The target is a DUF1203 domain-containing protein from Pseudomonadota.

Target sequence: MAYRIEGLPYQAFAGLFDLSDEDLENRGMKRVVATSDRGFPCRVSLADAKAGDELILLNHISHDVATPYRSAYAIYVSKRAEMAVHVDREPPVFAGRPLGLRGFGTDGMLKDARLAMPGEADGKIRDLLADPRIATIHAHNAAHGCFVARIDRDDTGDAA

Starting minibinder, 81 residues: SGRMTAEEFVDLLLDSVEGPDNEIVDQNQDKFQEAYRRFAASGDPDEFLEGLNEHFPRELVQKFEDFFRVLLAWVWRKYLR

Folding the sequences together gives this model.
């Protein structure tokens, strides 16, 4: 069984980079410049921004369902980020990060969860996706709880 | 297979936190390395937390205390024990 991890679509955020700092703040958003090559993971590219890169910090509804598990929290998006697609492998943004993996059913209810320490995500993703109750997995940064990526089964790579 | 160095631990920590907290770690790498060395020598996560409390407000350290304890326990099992 293979899995697929896609970044968020850049077009959902593209217009934000043309706004003034005042306009962003009126929307509860913030323009930020990365101060290092670490600590500014982009949810579009699924990689860390480089020092000097422009980002927007914004509230993103990662689990937009009518259940108690409806979730939104702050994420970073880099200017001009290219949407990542990773099949059957972890994106760069997972490297070194402890992750909370939340397994949701088609009803939007949490069915199972894992804590994945560095290097453990691939195995625990496969463990969760072996459970037919789980339709999708959301990875969250363990330290802050920020959404990182959605993880789905990739049936196109699994002829069986 | 080798023991995790203080520099490697701080690299792990830099990957674990975002935004302003990442900046705090990045600007104070020497203090986090020192705290880690105290932990690595003793096996006691309280040595790490005390090391940080010498340099940072208690409230800041308390904000991440549970995260630090989980991370240090994992580092100990995998790299130091």
């Amino acid at each position: 069984m293979a899995y697929r991890i896609e970044g968020l679509p850049y077009q959902a955020f593209a217009g934000l980079f043309d706004l003034s700092d005042e306009d962003l703040e009126n929307r509860g958003m913030k323009r930020v410049v990365a101060t290092s090559d670490r600590g500014f993971p982009c949810r579009v590219s699924l990689a860390d921004a480089k020092a000097g890169d422009e980002l927007i910090l914004l509230n993103h509804i990662s689990h937009d369902v009518a259940t108690p598990y409806r979730s939104a929290y702050a994420i970073y998006v880099s200017k001009r980020a290219e949407m990542a697609v990773h099949v059957d492998r972890e994106p760069p943004v997972f490297a070194g990060r402890p992750l909370g993996l939340r397994g949701f059913g088609t009803d939007g209810m949490l069915k199972d969860a894992r804590l994945a320490m560095p290097g453990e995500a691939d195995g625990k993703i496969r463990d969760l996706l072996a459970d037919p109750r789980i339709a999708t997995i959301h990875a969250h940064n363990a330290a802050h709880g920020c959404f990182v990526a959605r993880i789905d089964r990739d049936d196109t790579g699994d002829a069986a | 297979s080798g023991r995790m160095t203080a520099e490697e631990f701080v690299d792990l920590l830099l990957d674990s936190v975002e935004g302003p907290d990442n900046e705090i770690v990045d600007q104070n790498q020497d203090k986090f390395q020192e705290a880690y060395r105290r932990f690595a020598a003793s096996g006691d996560p309280d040595e790490f937390l005390e090391g940080l409390n010498e340099h940072f407000p208690r409230e800041l350290v308390q904000k991440f205390e549970d995260f630090f304890r989980v991370l240090l326990a994992w580092v100990w099992r995998k790299y130091l024990r």

The structures and binding changes described here are all predictions of a computational model, not experimental observations.

The first variant is L12M/D21H/F67V, and predicted binding is reduced. In the starting design, L12 in helix 1 rests against the target's G96 and P118, D21 in helix 2 against its H144, and F67 in helix 4 against its P98, A142 and A143. The variant cannot be placed reliably on the target. Valine may be too small to replace the ring, but any of the mutations could be responsible. The starting design remains the template.

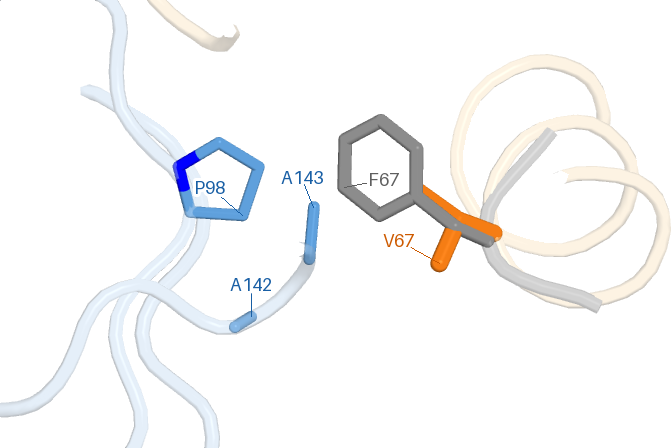
F67V beside target P98, A142 and A143, with the old side chain in gray, the new one in orange and target residues in blue. In every panel, a dashed line is a polar contact in that particular model; a bond that most other predictions lack is treated as absent in the text.

D11I/E23R/L71P gives a large predicted loss, with no dependable binding pose. Isoleucine cannot form the salt bridge that D11 makes with target R38, and arginine reverses the charge of a residue that hydrogen-bonds to target T35. L71 only grazes the target's P98 and M117, but a proline there could distort helix 4.

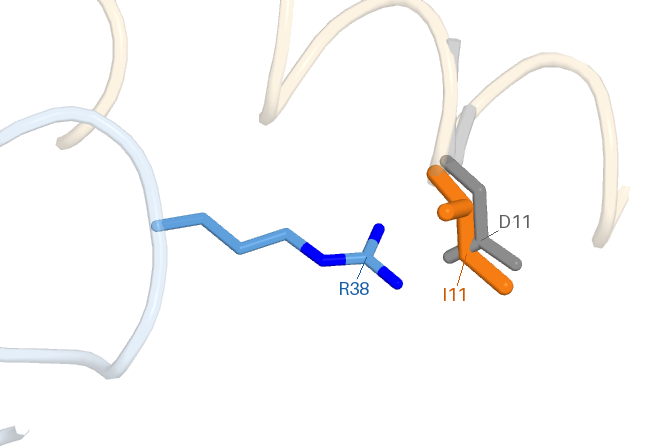
D11I next to target R38, with the variant laid onto the template's pose.

With G19L alone, predicted affinity decreases. This glycine sits in the loop between the binder's first two helices, where its backbone hydrogen-bonds to the backbone of target G39. The variant's pose is uncertain, but such a close approach probably leaves little room for a side chain, or needs a conformation that favors glycine.

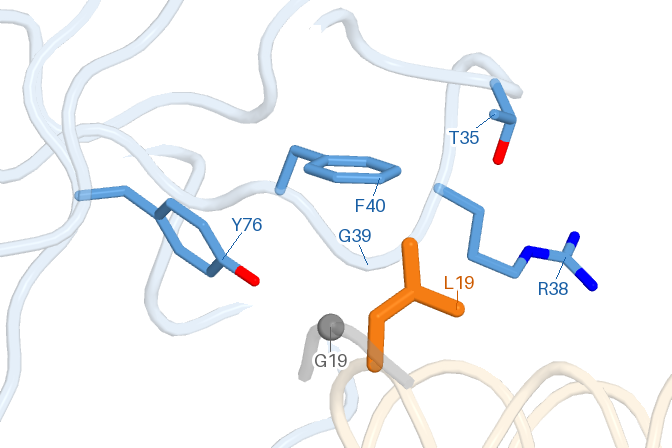
G19L among target T35, R38, G39, F40 and Y76.

N22H/L60E is predicted to improve binding and becomes the template. In helix 2, N22 lies against target G39. Histidine keeps that contact, also leans on target R38, and hydrogen-bonds to the arginine's backbone, a role that suits a flat, polar ring. Position 60 in helix 4 has no lasting contact before or after, so H22 is the likelier contributor, although the two mutations are not separated.

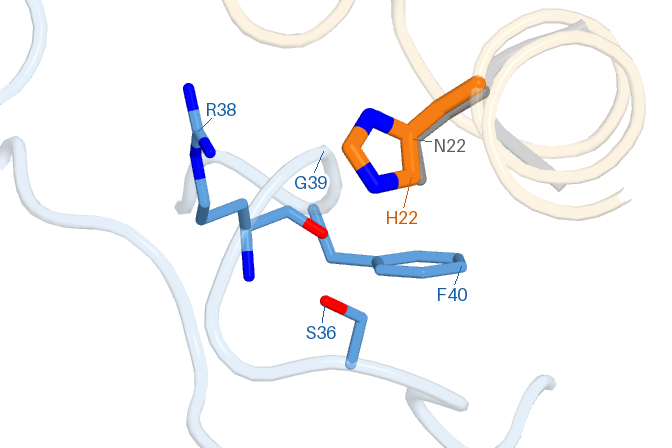
N22H with target S36, R38, G39 and F40.

For E18L/W74M, predicted affinity decreases sharply, and no reliable complex emerges. In the template, loop residue E18 forms a salt bridge with the target's R43, hydrogen-bonds to its N141 and fits against its P41 and H144, with a backbone hydrogen bond to the latter. Leucine offers neither the charge nor the polar side chain. Methionine also removes the broad helix 4 ring that covers target M117 and P118, so both mutations plausibly cost something.

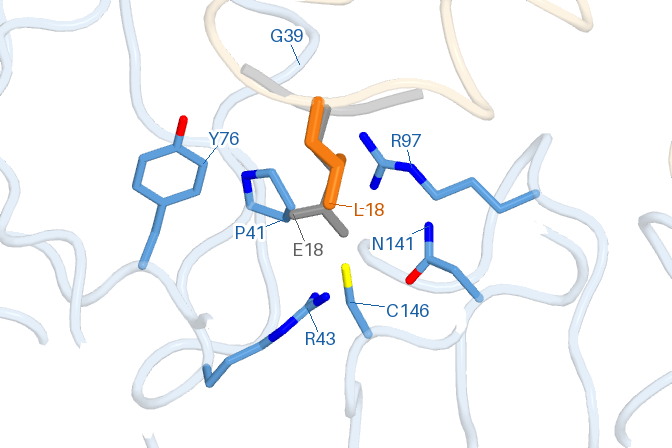
E18L and nearby target residues, including P41, R43, R97 and N141.

F67Y is predicted to be harmful. The tyrosine still meets target P98 and A143 but no longer A142. Since the only addition is a hydroxyl, this nonpolar patch of proline and alanines seems to prefer the plain phenyl ring.

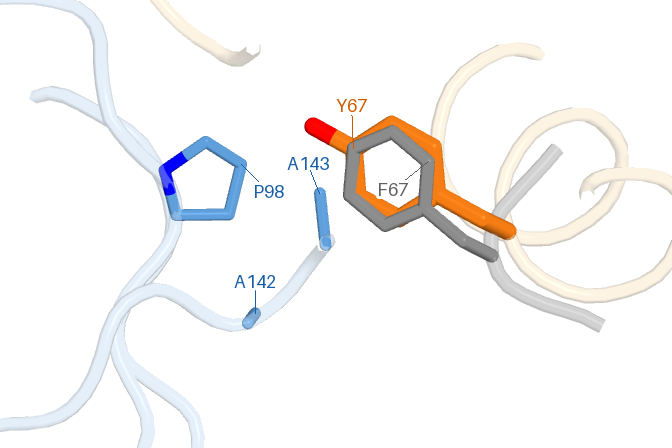
F67Y against target P98, A142 and A143.

G19L comes up again, now on the template carrying N22H/L60E, and the predicted loss is large. Once more the model finds no convincing pose. Seeing a loss in both backgrounds supports the idea that the binder's loop needs glycine where it meets target G39.

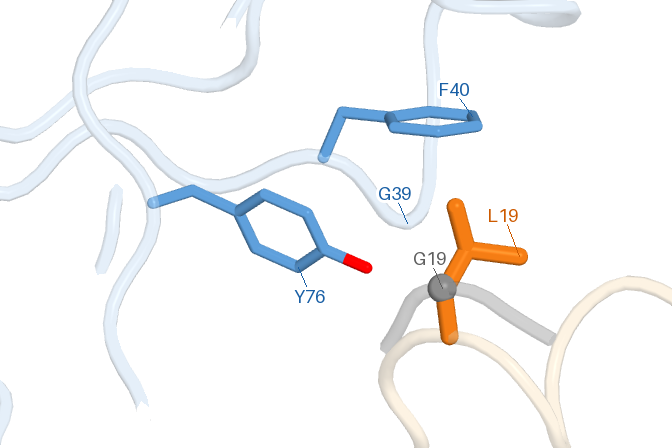
G19L near target G39, F40 and Y76.

With D15N/V17F/A41E, predicted affinity increases, and all three mutations pass into the template. In helix 1, N15 exchanges the aspartate's salt bridge to target R38 for a hydrogen bond, while keeping the contact with target G96 and the backbone hydrogen bond to target R97. In the loop, V17 hardly reaches the target, whereas F17 settles against its A143 and H144. Position 41 makes no steady contact. Elsewhere, binder E18 gains a salt bridge with R97, and binder D11 loses a backbone hydrogen bond to R38. Better filling by the ring is an attractive explanation, though it is not tested alone.

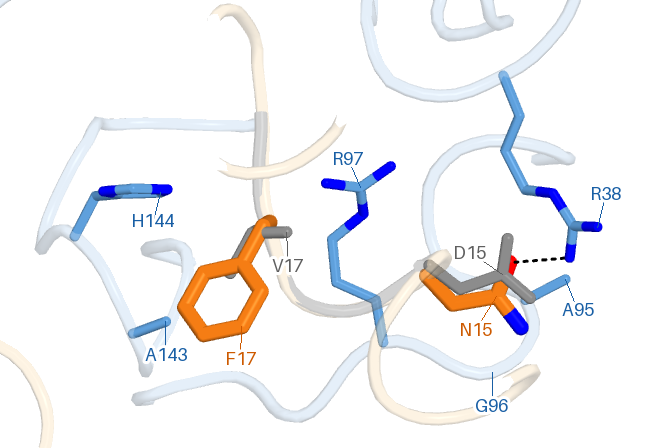
D15N and V17F with target R38, A95, G96, R97, A143 and H144.

S16F/H22E is predicted to impair binding severely, and the variant has no trustworthy pose. S16, at the end of helix 1, makes a backbone hydrogen bond to target N141, and a bulky ring may be hard to accommodate there. Glutamate at 22 removes the imidazole that lies on target R38 and G39. Either could account for the loss.

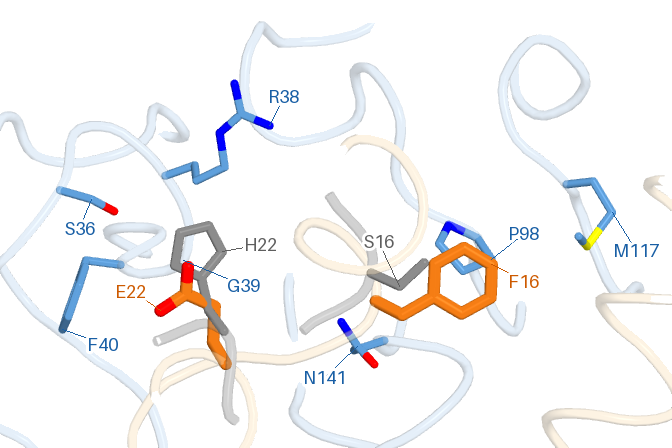
S16F and H22E amid target residues including R38, G39, P98, M117 and N141.

Predicted binding of N15T/S16Y/H22R is greatly reduced, again without a reliable structure to inspect. Position 16 receives another aromatic residue, while the binder's N15 and H22, which both hydrogen-bond to target R38, are replaced. Arginine at 22 might also be repelled by R38, but the individual effects cannot be untangled.

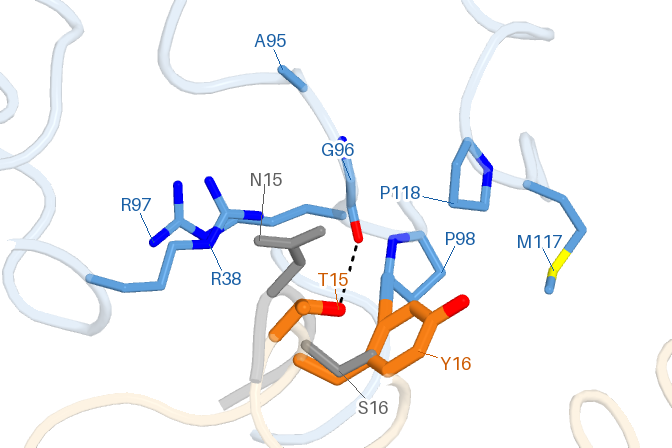
S16Y and N15T with target residues including R38, G96, R97, P98 and P118.

K63E brings a predicted gain and is carried into the template. Neither lysine nor glutamate at this helix 4 position holds a contact with the target, and the only difference at the interface is that binder E18 loses its salt bridge to target R97. The contacts do not explain the gain. One possibility is that extra negative charge helps at a distance, given the arginines in the target site.

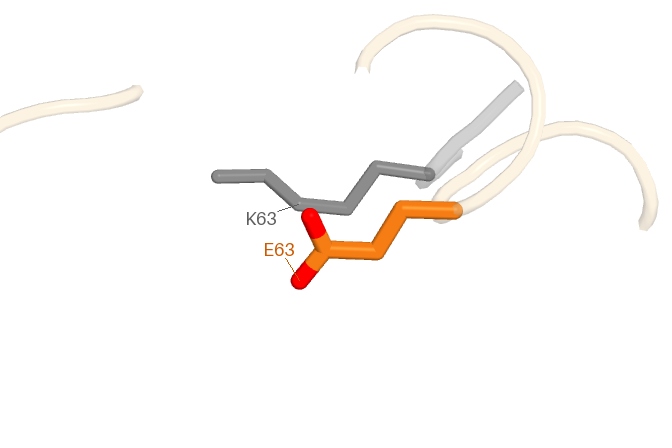
K63E on the binder, with no target residue near enough to draw.

F17Y/E23S causes a steep decrease in predicted affinity. Y17 touches target A143 and H144 just as the phenylalanine does. In helix 2, however, serine loses the hydrogen bond from E23 to target T35 and only brushes the target's T35 and F40, presumably because it is too short. Helix 4 loosens too, with binder F64 leaving target H144 and binder F67 leaving target P98, which binder L12 now contacts. The lost reach, the added hydroxyl or both may be responsible.

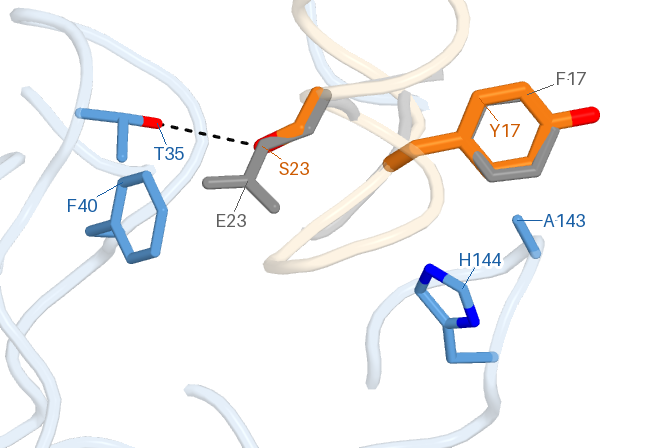
F17Y and E23S with target T35, F40, A143 and H144.

N15D/H22N/E23V is predicted to impair binding. Positions 15 and 22 revert to their starting residues, so D15 recovers its salt bridge with target R38, while N22 gives up R38 and keeps only target G39. V23, like serine, scarcely reaches target T35 and F40. Binder D11 regains its backbone hydrogen bond to R38, and binder L12 comes away from target P118. The restored interactions apparently do not make up for those lost.

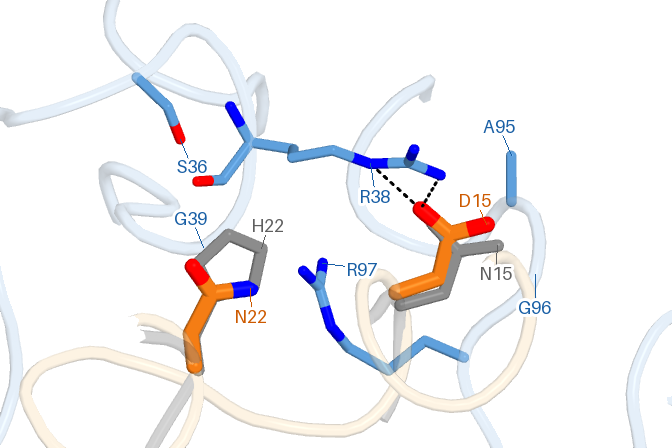
N15D and H22N beside target S36, R38, G39, A95, G96 and R97.

Q27E leaves predicted binding essentially unchanged, and the template keeps Q27. This helix 2 position has no persistent contact with the target in either form. Added negative charge is therefore not predicted to help everywhere, which tempers the electrostatic reading of K63E.

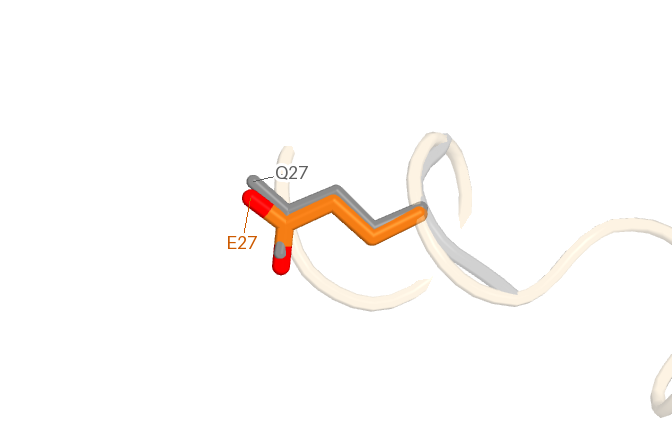
Q27E on the binder, with no target residue close enough to show.

With L12W/S16F/D21H, predicted binding is strongly reduced. W12 still touches target P118, and H21 still touches target H144. F16 keeps the backbone hydrogen bond to the target's N141 and adds contacts with its G96, R97, P98 and P118, while binder D11 gains a backbone hydrogen bond to target R38. These contacts do not account for the loss. The larger side chains may introduce strain, since touching more of the target need not mean fitting it better.

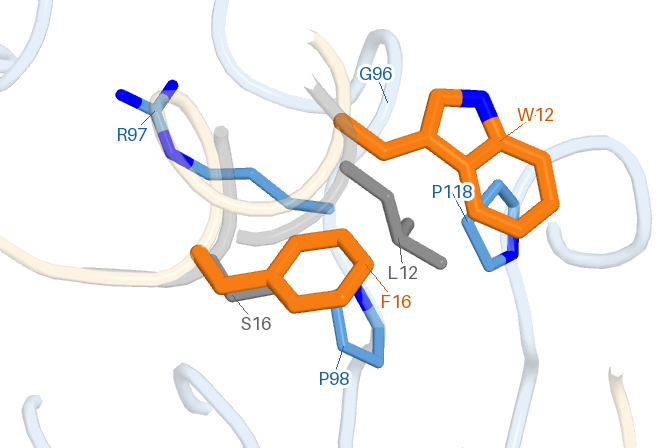
S16F and L12W against target G96, R97, P98 and P118.

The single mutation N15K produces a large predicted loss. Lysine finds a salt bridge with target D48 and a hydrogen bond to the backbone of target A95. However, it only rests against target R38, where asparagine makes a hydrogen bond, and it brings a positive charge close to target R97. Repulsion and the lost bond probably outweigh the new partners, consistent with both aspartate and asparagine being accommodated here.

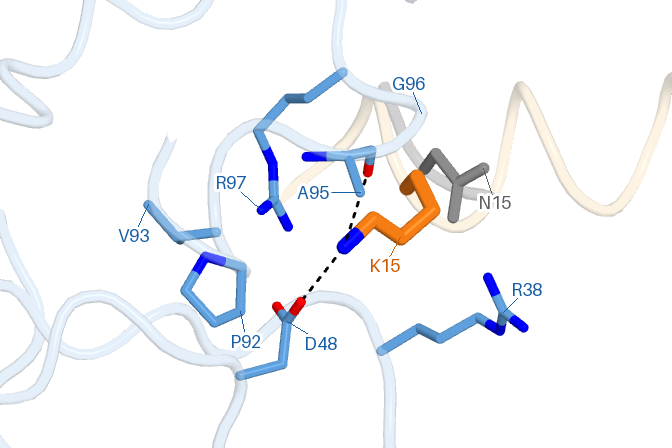
N15K among target residues including R38, D48, A95, G96 and R97.

For D11R/F67Y, predicted affinity decreases. R11 replaces the salt bridge to target R38 with a close pairing of like charges, and binder L14 loses its contact with that arginine. Y67 keeps target A142 and A143 but this time loses target P98, which binder L12 picks up. F67Y is already predicted to be harmful by itself on an earlier template, so the share due to D11R is uncertain.

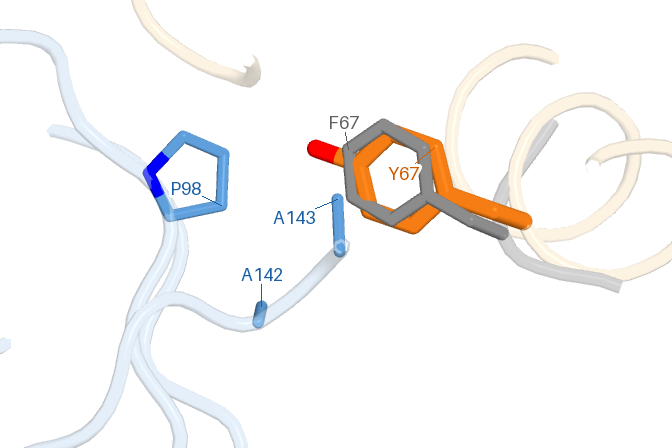
F67Y alongside target P98, A142 and A143.

The best design overall is the template carrying D15N/V17F/N22H/A41E/L60E/K63E. Its predicted binding is greatly improved over the starting design, and its interface is modelled with confidence.

Final sequence: SGRMTAEEFVDLLLNSFEGPDHEIVDQNQDKFQEAYRRFAESGDPDEFLEGLNEHFPREEVQEFEDFFRVLLAWVWRKYLR

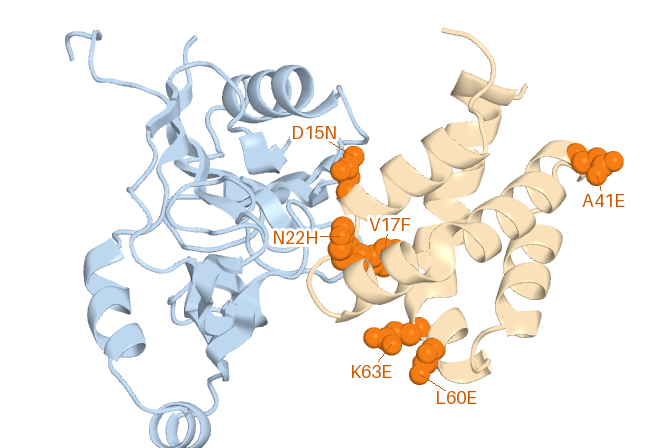
The whole final complex, with the target in pale blue, the binder in pale orange and the side chains that differ from the start as orange spheres.

The predictions favor a binder that meets this target's arginines with acidic or neutral polar groups. Target R38 is engaged by the binder's D11 through a salt bridge, by its N15 and H22 through hydrogen bonds, and by its L14 through packing. In the binder's loop, the preferred arrangement is phenylalanine at 17 against target A143 and H144, glutamate at 18 for target R43 and N141, and glycine at 19 against the backbone of target G39. Position 23 appears to need the length and polarity of glutamate to reach target T35 and F40.

The neighboring surface favors well-fitted hydrophobic side chains: binder L12 on target P118, F64 on target H144, F67 on target P98, A142 and A143, and W74 on target M117 and P118, where it also hydrogen-bonds to target E120. Away from direct contact, glutamate is predicted to be better than lysine at binder position 63.

The clearest things to avoid in the binder, each predicted to be harmful as a single mutation, are lysine at 15, leucine at 19 and tyrosine at 67. With less certainty, because they appear only in combinations, the predictions also disfavor aromatic residues at 16, arginine at 11 or 22, short side chains at 23, the loss of E18 or W74, and proline within helix 4.